# Side-chain replacements in a nanobody against an Amycolatopsis STAS domain-containing protein

The target is a STAS domain-containing protein from Amycolatopsis.

Target sequence: MPSMSVPRPRDSRRRASAAFAVTRTGAASVVTTAGELDATVTDQFAALLADELHRQPRALVCDTSAVEFCAARALTILIDMVADAAAARVPFAVVGRRRAVLRPITALGLEQVLPVHRSVEEALDRLTLSADPSGLDAHGSSRR

Starting nanobody, numbered sequentially along the chain: EVQLVESGGGLVQAGGSLRLSCVASGIAISELILAWYRQPPGNERDWVATIHRKHIAYADSVKGRFTVSRDNAKNTLYLQMNSLEPEDTATYYCWDYRRKIWGQGTLVTVSS

Structure prediction before any mutation:
């Protein structure tokens, strides 16, 4: 007997609409988001991205691959982060080509303002190419 | 309540210029994701430009000819249209993304 009758908190905010995780490597901080980026979590989302930016990572990536809904405020936070990261000289990218994220970007013509990549690997490759001098320097020594 | 009111449309010869205005009420314009759309006679609305804070994007068909700007003291968004072509003939609309609110539109007619 499958028990989908387990009570759901209908009037409670205990069930978060989105989940966030941060993975930090020598190459980047990756903020992973999943679920519904609605008004109940947009302050938390903004604060998390700002906190990671202030750590001055080599790159900041927001992975939206598992986002099912993206409210206007959440899109605004991502757009603002483009400017904030540029001012902090931190390369910034968004990942995840779900309709929930891409559709409002396309509808508003913001693809060039907020490019969305297919994967974290693609995003990091594109950020590395944009940031690297044409390969004539000796800064290729790894810091793994 | 947020309202958007466009103005500045009119009749202009090809090669001419017009400046459209979109006056917002009920909220500061600097906080909005706003877009300009245009609807040619008998056709669907086409995206023209988007502005949010310092970010501006243009449709390829208007890049280099149209410029968006704003005046926060007047709570007004502008669309400066230069080098107008007959294909620019349309009713121009201001649109608030968050609230899905359209203005009433302002007609631009470009004669050849």
């Amino acid at each position: 007997m499958p028990s989908m009758s387990v009570p759901r908190p209908r009037d409670s905010r205990r069930r978060a609409s989105a989940a966030f995780a941060v993975t930090r490597t020598g190459a980047a901080s990756v903020v992973t988001t999943a679920g519904e980026l609605d008004a109940t979590v947009t302050d938390q989302f903004a604060a998390l991205l700002a906190d990671e930016l202030h750590r001055q990572p080599r790159a900041l990536v927001c992975d939206t691959s598992a986002v099912e809904f993206c409210a206007a405020r959440a899109l605004t936070i991502l757009i603002d982060m483009v400017a904030d990261a540029a001012a902090a000289r931190v390369p910034f990218a968004v990942v995840g080509r779900r309709r929930a994220v891409l559709r409002p970007i396309t509808a508003l013509g913001l693809e060039q303002v907020l490019p969305v990549h297919r994967s974290v690997e693609e995003a990091l490759d594109r950020l590395t190419l944009s940031a690297d001098p044409s390969g004539l320097d000796a800064h290729g020594s790894s810091r793994r | 309540e947020v309202q958007l009111v466009e103005s500045g449309g009119g009749l202009v010869q090809a090669g001419g210029s017009l400046r459209l205005s979109c006056v917002a009420s009920g909220i500061a314009i600097s906080e909005l994701i706003l877009a300009w759309y245009r609807q040619p006679p008998g056709n669907e609305r086409d995206w023209v430009a988007t502005i949010h804070r310092k970010h501006i994007a243009y449709a390829d068909s208007v890049k280099g000819r149209f410029t968006v700007s704003r005046d926060n003291a007047k709570n007004t968004l502008y669309l400066q249209m230069n080098s107008l072509e007959p294909e620019d003939t349309a009713t121009y609309y201001c649109w608030d993304y968050r609230r899905k609110i359209w203005g009433q539109g302002t007609l631009v007619t470009v004669s050849s």

All structures and binding effects described here are computed predictions rather than measurements.

## 1. Positions 33 and 97

The first design changes the binder's isoleucine 33 to valine and tyrosine 97 to serine. Ile33, in CDR1, rests on target Leu108, while Tyr97, in CDR3, covers Ala72, Leu75, Pro104 and Leu108. Relative to the starting sequence, the predicted interaction is much weaker. No reliable binding geometry emerges, possibly because serine cannot cover this nonpolar patch, although the two effects are not separated. The starting sequence remains the working design.

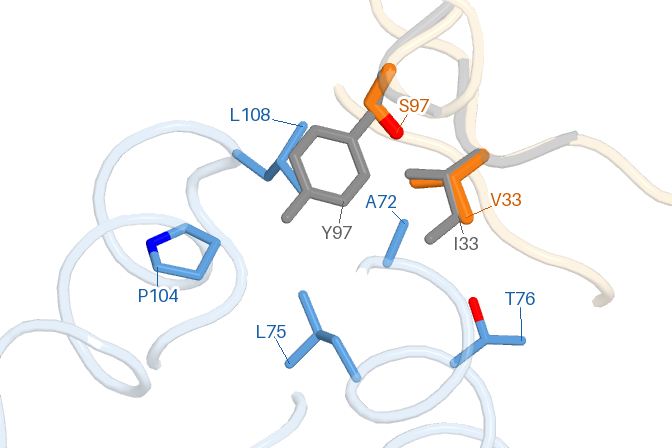
Tyrosine 97 to serine and isoleucine 33 to valine, overlaid on the earlier pose, with old side chains gray, new ones orange and target Ala72, Leu75, Pro104 and Leu108 blue. Each close-up shows one of several predicted models, with close polar atoms joined by dashes; the description keeps to bonds found in a majority of the models.

## 2. Positions 50 and 98

Threonine 50 to asparagine is paired with arginine 98 to leucine. Thr50, in CDR2, hydrogen-bonds to the backbone of target Leu108 and touches Leu110; Arg98, in CDR3, meets target Ala72 near the like-charged Arg73. In essence, the pair pushes predicted binding sharply downward and is discarded. The complex is poorly defined, so any benefit from removing the repulsion is obscured.

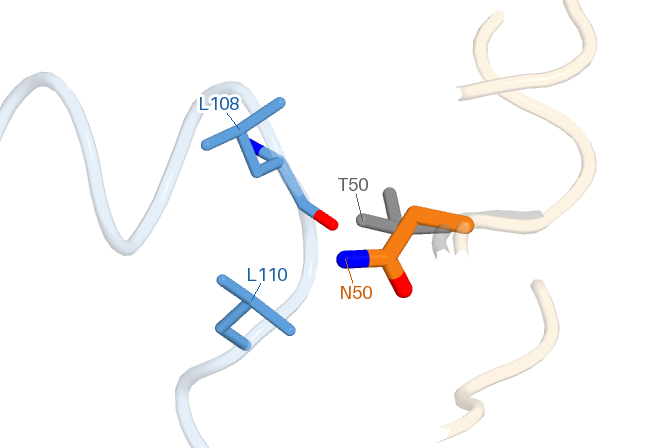
Threonine 50 to asparagine, overlaid on the earlier pose beside target Leu108 and Leu110.

## 3. Positions 33 and 53

This design combines isoleucine 33 to valine, at the contact with target Leu108, and arginine 53 to asparagine. Arg53, in CDR2, forms a salt bridge with target Asp80. The replacements are expected to leave the binder holding much less tightly and are not retained. No dependable complex results; loss of the charge pair is a plausible contributor.

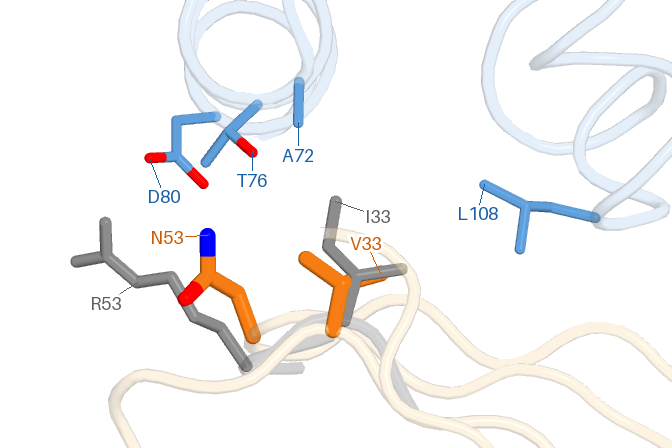
Isoleucine 33 to valine and arginine 53 to asparagine, overlaid on the earlier pose near target Asp80 and Leu108.

## 4. Positions 33 and 55

Isoleucine 33 to histidine accompanies histidine 55 to tyrosine. The original residues contact target Leu108 and, from CDR2, Val113, respectively. The modeling suggests that the pair greatly loosens binding, and it is set aside. Placement of the binder is uncertain, but polar histidine may be a poor neighbor for Leu108.

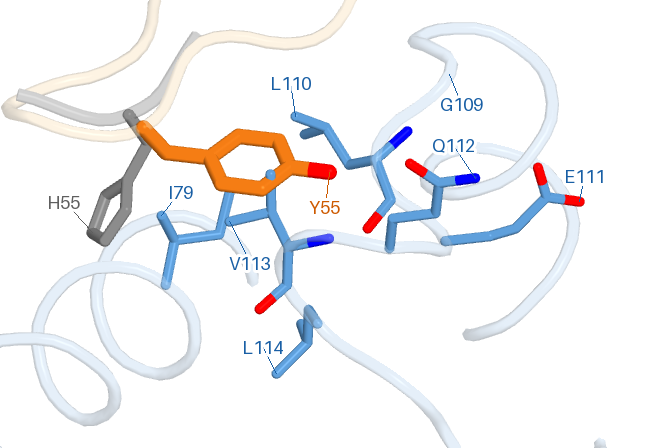
Histidine 55 to tyrosine, overlaid on the earlier pose near target Ile79 and Val113.

## 5. Positions 53 and 55

Arginine 53 to lysine and histidine 55 to tryptophan alter the residues facing target Asp80 and Val113. Compared with the working design, the predicted interaction is far weaker, so neither is kept. No trustworthy geometry shows whether lysine's different charged group or tryptophan's bulk is responsible.

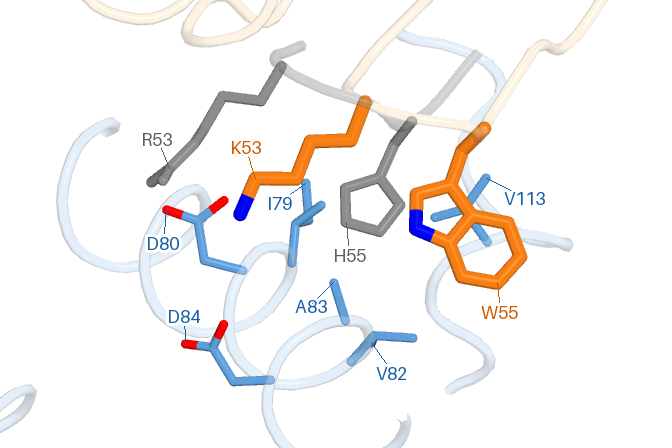
Histidine 55 to tryptophan and arginine 53 to lysine, with target Ile79, Asp80 and Val113.

## 6. Position 52

The sole replacement is histidine 52 to tyrosine, in CDR2. His52 lies against target Thr76 and hydrogen-bonds to Asp80. The change raises predicted binding substantially, giving a new working design. Tyr52 preserves both interactions and adds packing against Ile79 and Asp80. Its larger ring probably covers more of this helical surface while its hydroxyl satisfies the carboxylate.

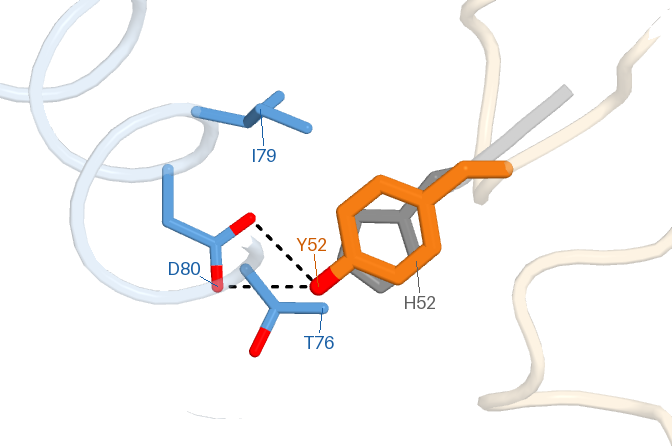
Histidine 52 to tyrosine, with target Thr76, Ile79 and Asp80.

## 7. Positions 33 and 52

Isoleucine 33 to leucine is combined with tyrosine 52 to histidine. Ile33 now touches target Thr76 and Leu108, while Tyr52 spans Thr76, Ile79 and Asp80. The binder is expected to hold far less tightly, and the working design stands. The complex is unresolved; reversing the previous gain probably contributes, leaving leucine's role unclear.

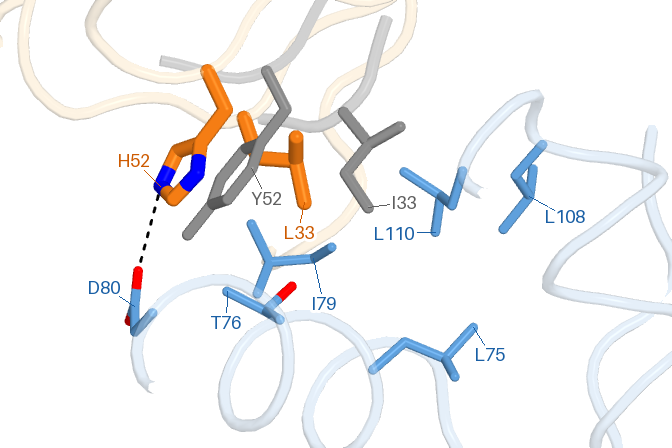
Tyrosine 52 to histidine and isoleucine 33 to leucine, with target Thr76, Ile79, Asp80 and Leu108.

## 8. Positions 33 and 98

Isoleucine 33 to valine is joined by arginine 98 to glutamine. Ile33 contacts target Thr76 and Leu108, and Arg98 contacts Ala72. The modeled complex suggests tighter binding, and both replacements enter the working design. Val33 retains only Leu108, while Gln98 still meets Ala72. These contacts do not explain the gain, although removing a positive charge near target Arg73 may help.

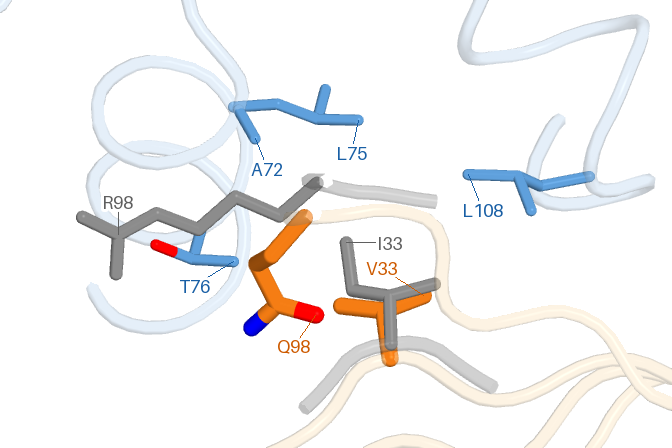
Isoleucine 33 to valine and arginine 98 to glutamine, with target Ala72, Thr76 and Leu108.

## 9. Positions 52 and 53

Tyrosine 52 to phenylalanine and arginine 53 to glycine replace the hydrogen-bond and salt-bridge partners of target Asp80. Relative to the working design, the predicted interaction is much weaker, and both are dropped. Phe52 shifts onto Ala72, Leu75, Thr76, Ile79 and Leu110, while Gly53 makes no stable contact. The binder's His55 leaves Val113 to hydrogen-bond with Asp80, and other contacts rearrange. The new packing apparently cannot compensate for the lost polar anchors.

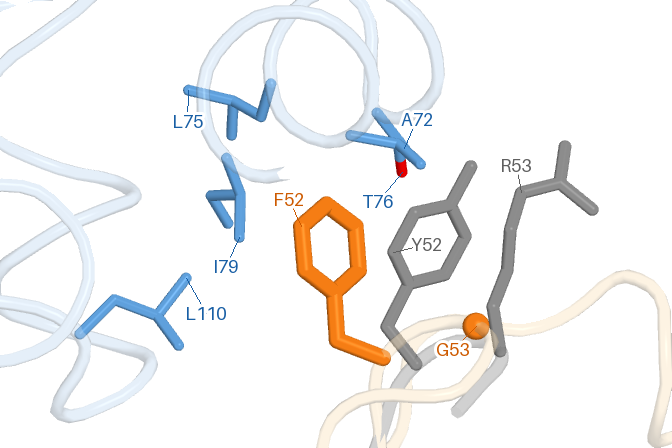
Tyrosine 52 to phenylalanine and arginine 53 to glycine, with the old binder overlaid on the new pose near target Ala72, Leu75, Thr76, Ile79 and Leu110.

## 10. Position 97

Tyrosine 97 to leucine alone alters the residue covering target Ala72, Leu75, Pro104 and Leu108. It drives predicted binding steeply downward and is not adopted. Leu97 reaches only Ala72 and Leu108, and the binder's Val33 loses its packing on Leu108. Hydrophobicity alone seems insufficient without the reach of a ring.

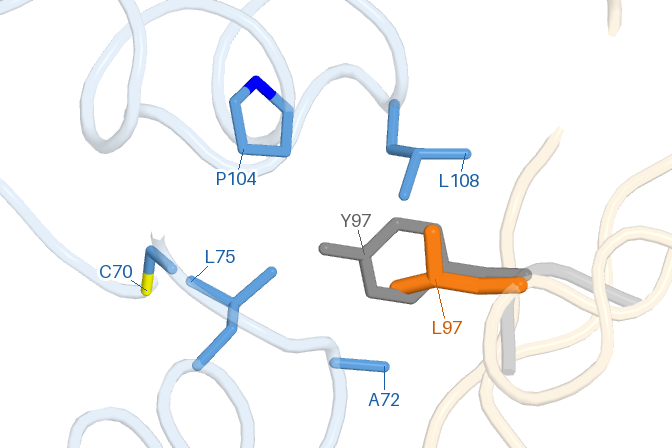
Tyrosine 97 to leucine, with target Ala72, Leu75, Pro104 and Leu108.

## 11. Positions 54 and 55

Lysine 54 to glutamine accompanies histidine 55 to phenylalanine in CDR2. Lys54 grazes target Ala83, and His55 now rests on Ile79 and Val113. The pair is expected to make the binder hold more tightly and is carried forward. Gln54 remains peripheral, whereas Phe55 adds Val82 and Ala83. A nonpolar ring plausibly suits this aliphatic surface, although its contribution is not isolated.

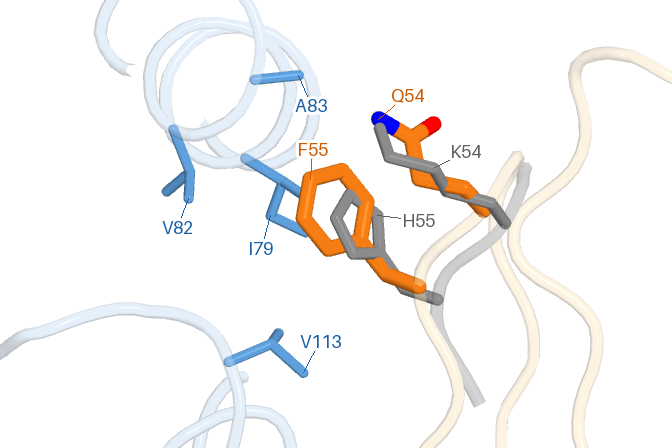
Histidine 55 to phenylalanine and lysine 54 to glutamine, with target Ile79, Val82, Ala83 and Val113.

## 12. Positions 50 and 97

The replacements are threonine 50 to phenylalanine and tyrosine 97 to phenylalanine. Thr50 hydrogen-bonds to the backbone of target Leu108, and Tyr97 covers the patch from Ala72 to Leu108. The modeling suggests much looser binding, so the working design is unchanged. No credible complex forms. Phe50 may crowd the site and forfeit the hydrogen bond, so the value of the Tyr97 hydroxyl remains unknown.

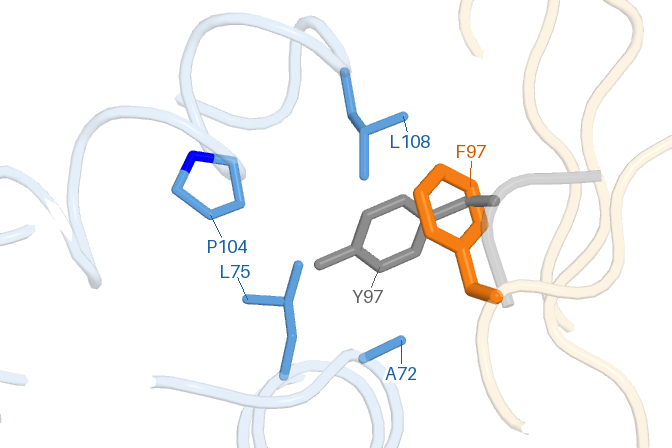
Tyrosine 97 to phenylalanine, with target Ala72, Leu75, Pro104 and Leu108.

## 13. Positions 52 and 56

Tyrosine 52 to phenylalanine is paired with isoleucine 56 to asparagine. Tyr52 engages target Thr76, Ile79 and Asp80, whereas Ile56, also in CDR2, only brushes Val113. Against the working design, the predicted interaction is far weaker, and the pair is rejected. Phe52 retains only Ile79, and Asn56 has no persistent contact. The missing hydroxyl is again a likely cause.

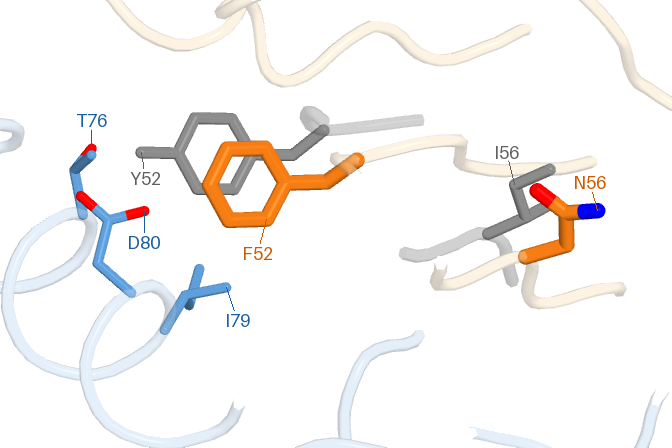
Tyrosine 52 to phenylalanine and isoleucine 56 to asparagine, with target Thr76, Ile79 and Asp80.

## 14. Positions 33 and 97

Valine 33 to leucine comes with tyrosine 97 to arginine. Val33 lightly touches target Thr76 and Leu108, while Tyr97 covers Ala72, Leu75, Pro104 and Leu108. Together they push predicted binding far downward, and neither is kept. The geometry is unreliable, but a charged side chain probably suits this nonpolar patch poorly.

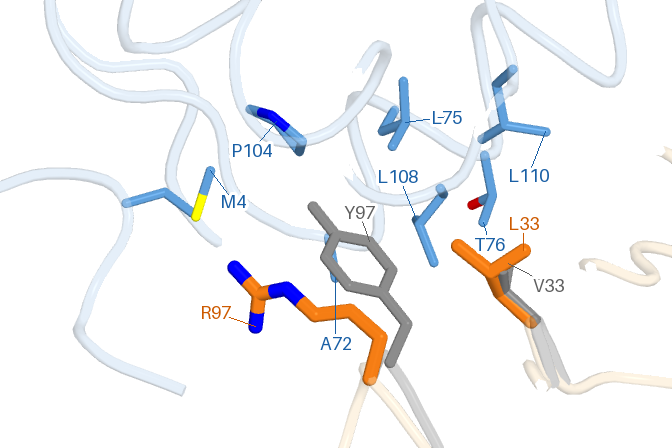
Tyrosine 97 to arginine and valine 33 to leucine, overlaid on the earlier pose near target Ala72, Leu75, Pro104 and Leu108.

## 15. Positions 55 and 97

This design changes phenylalanine 55 to valine and tyrosine 97 to tryptophan. Phe55 covers target Ile79, Val82, Ala83 and Val113; Tyr97 covers Ala72, Leu75, Pro104 and Leu108. The binder is expected to hold less tightly, and the working design stands. Trp97 preserves tyrosine's contacts, but Val55 retains only Val113, making lost packing at position 55 the likelier explanation.

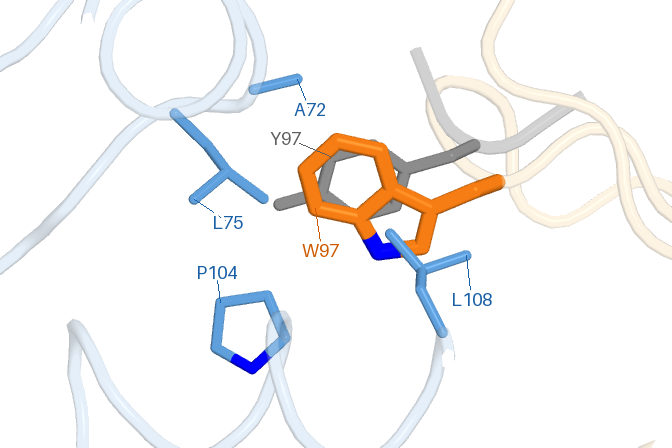
Tyrosine 97 to tryptophan, with target Ala72, Leu75, Pro104 and Leu108.

## What the predictions favor

The best design is design 11, which carries Val33, Tyr52, Gln54, Phe55 and Gln98. Its interface is modeled with confidence, and its predicted binding is far stronger than that of the starting sequence.

Final sequence: EVQLVESGGGLVQAGGSLRLSCVASGIAISELVLAWYRQPPGNERDWVATIYRQFIAYADSVKGRFTVSRDNAKNTLYLQMNSLEPEDTATYYCWDYQRKIWGQGTLVTVSS

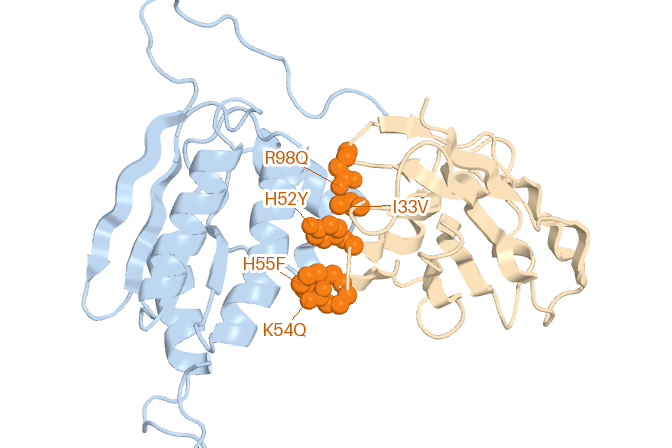
The final complex, with the target pale blue, the binder pale orange and side chains that differ from the start as orange spheres.

The predictions favor aromatic cover of the target's nonpolar helical surfaces, combined with polar anchoring at its Asp80. The binder's position 52 is best served by tyrosine, which provides both, alongside Arg53 for the salt bridge. Phenylalanine suits position 55, against target Ile79, Val82, Ala83 and Val113, and tyrosine suits position 97, against Ala72, Leu75, Pro104 and Leu108. Valine at 33 and neutral glutamine at 54 and 98 are accommodated, though their individual effects are unresolved.

Around target Leu108, the binder's Trp47 and Thr50 supply packing and hydrogen bonds to the target backbone, and Trp95 adds packing. Its Tyr37 bonds to the backbone of target Ala107, while Ala57 and the Tyr58 backbone engage Gln112.

Mostly on the evidence of paired replacements, the predictions argue against removing the hydroxyl at binder position 52, replacing Thr50 or Arg53, shrinking the ring at 55, or placing a nonaromatic residue at 97.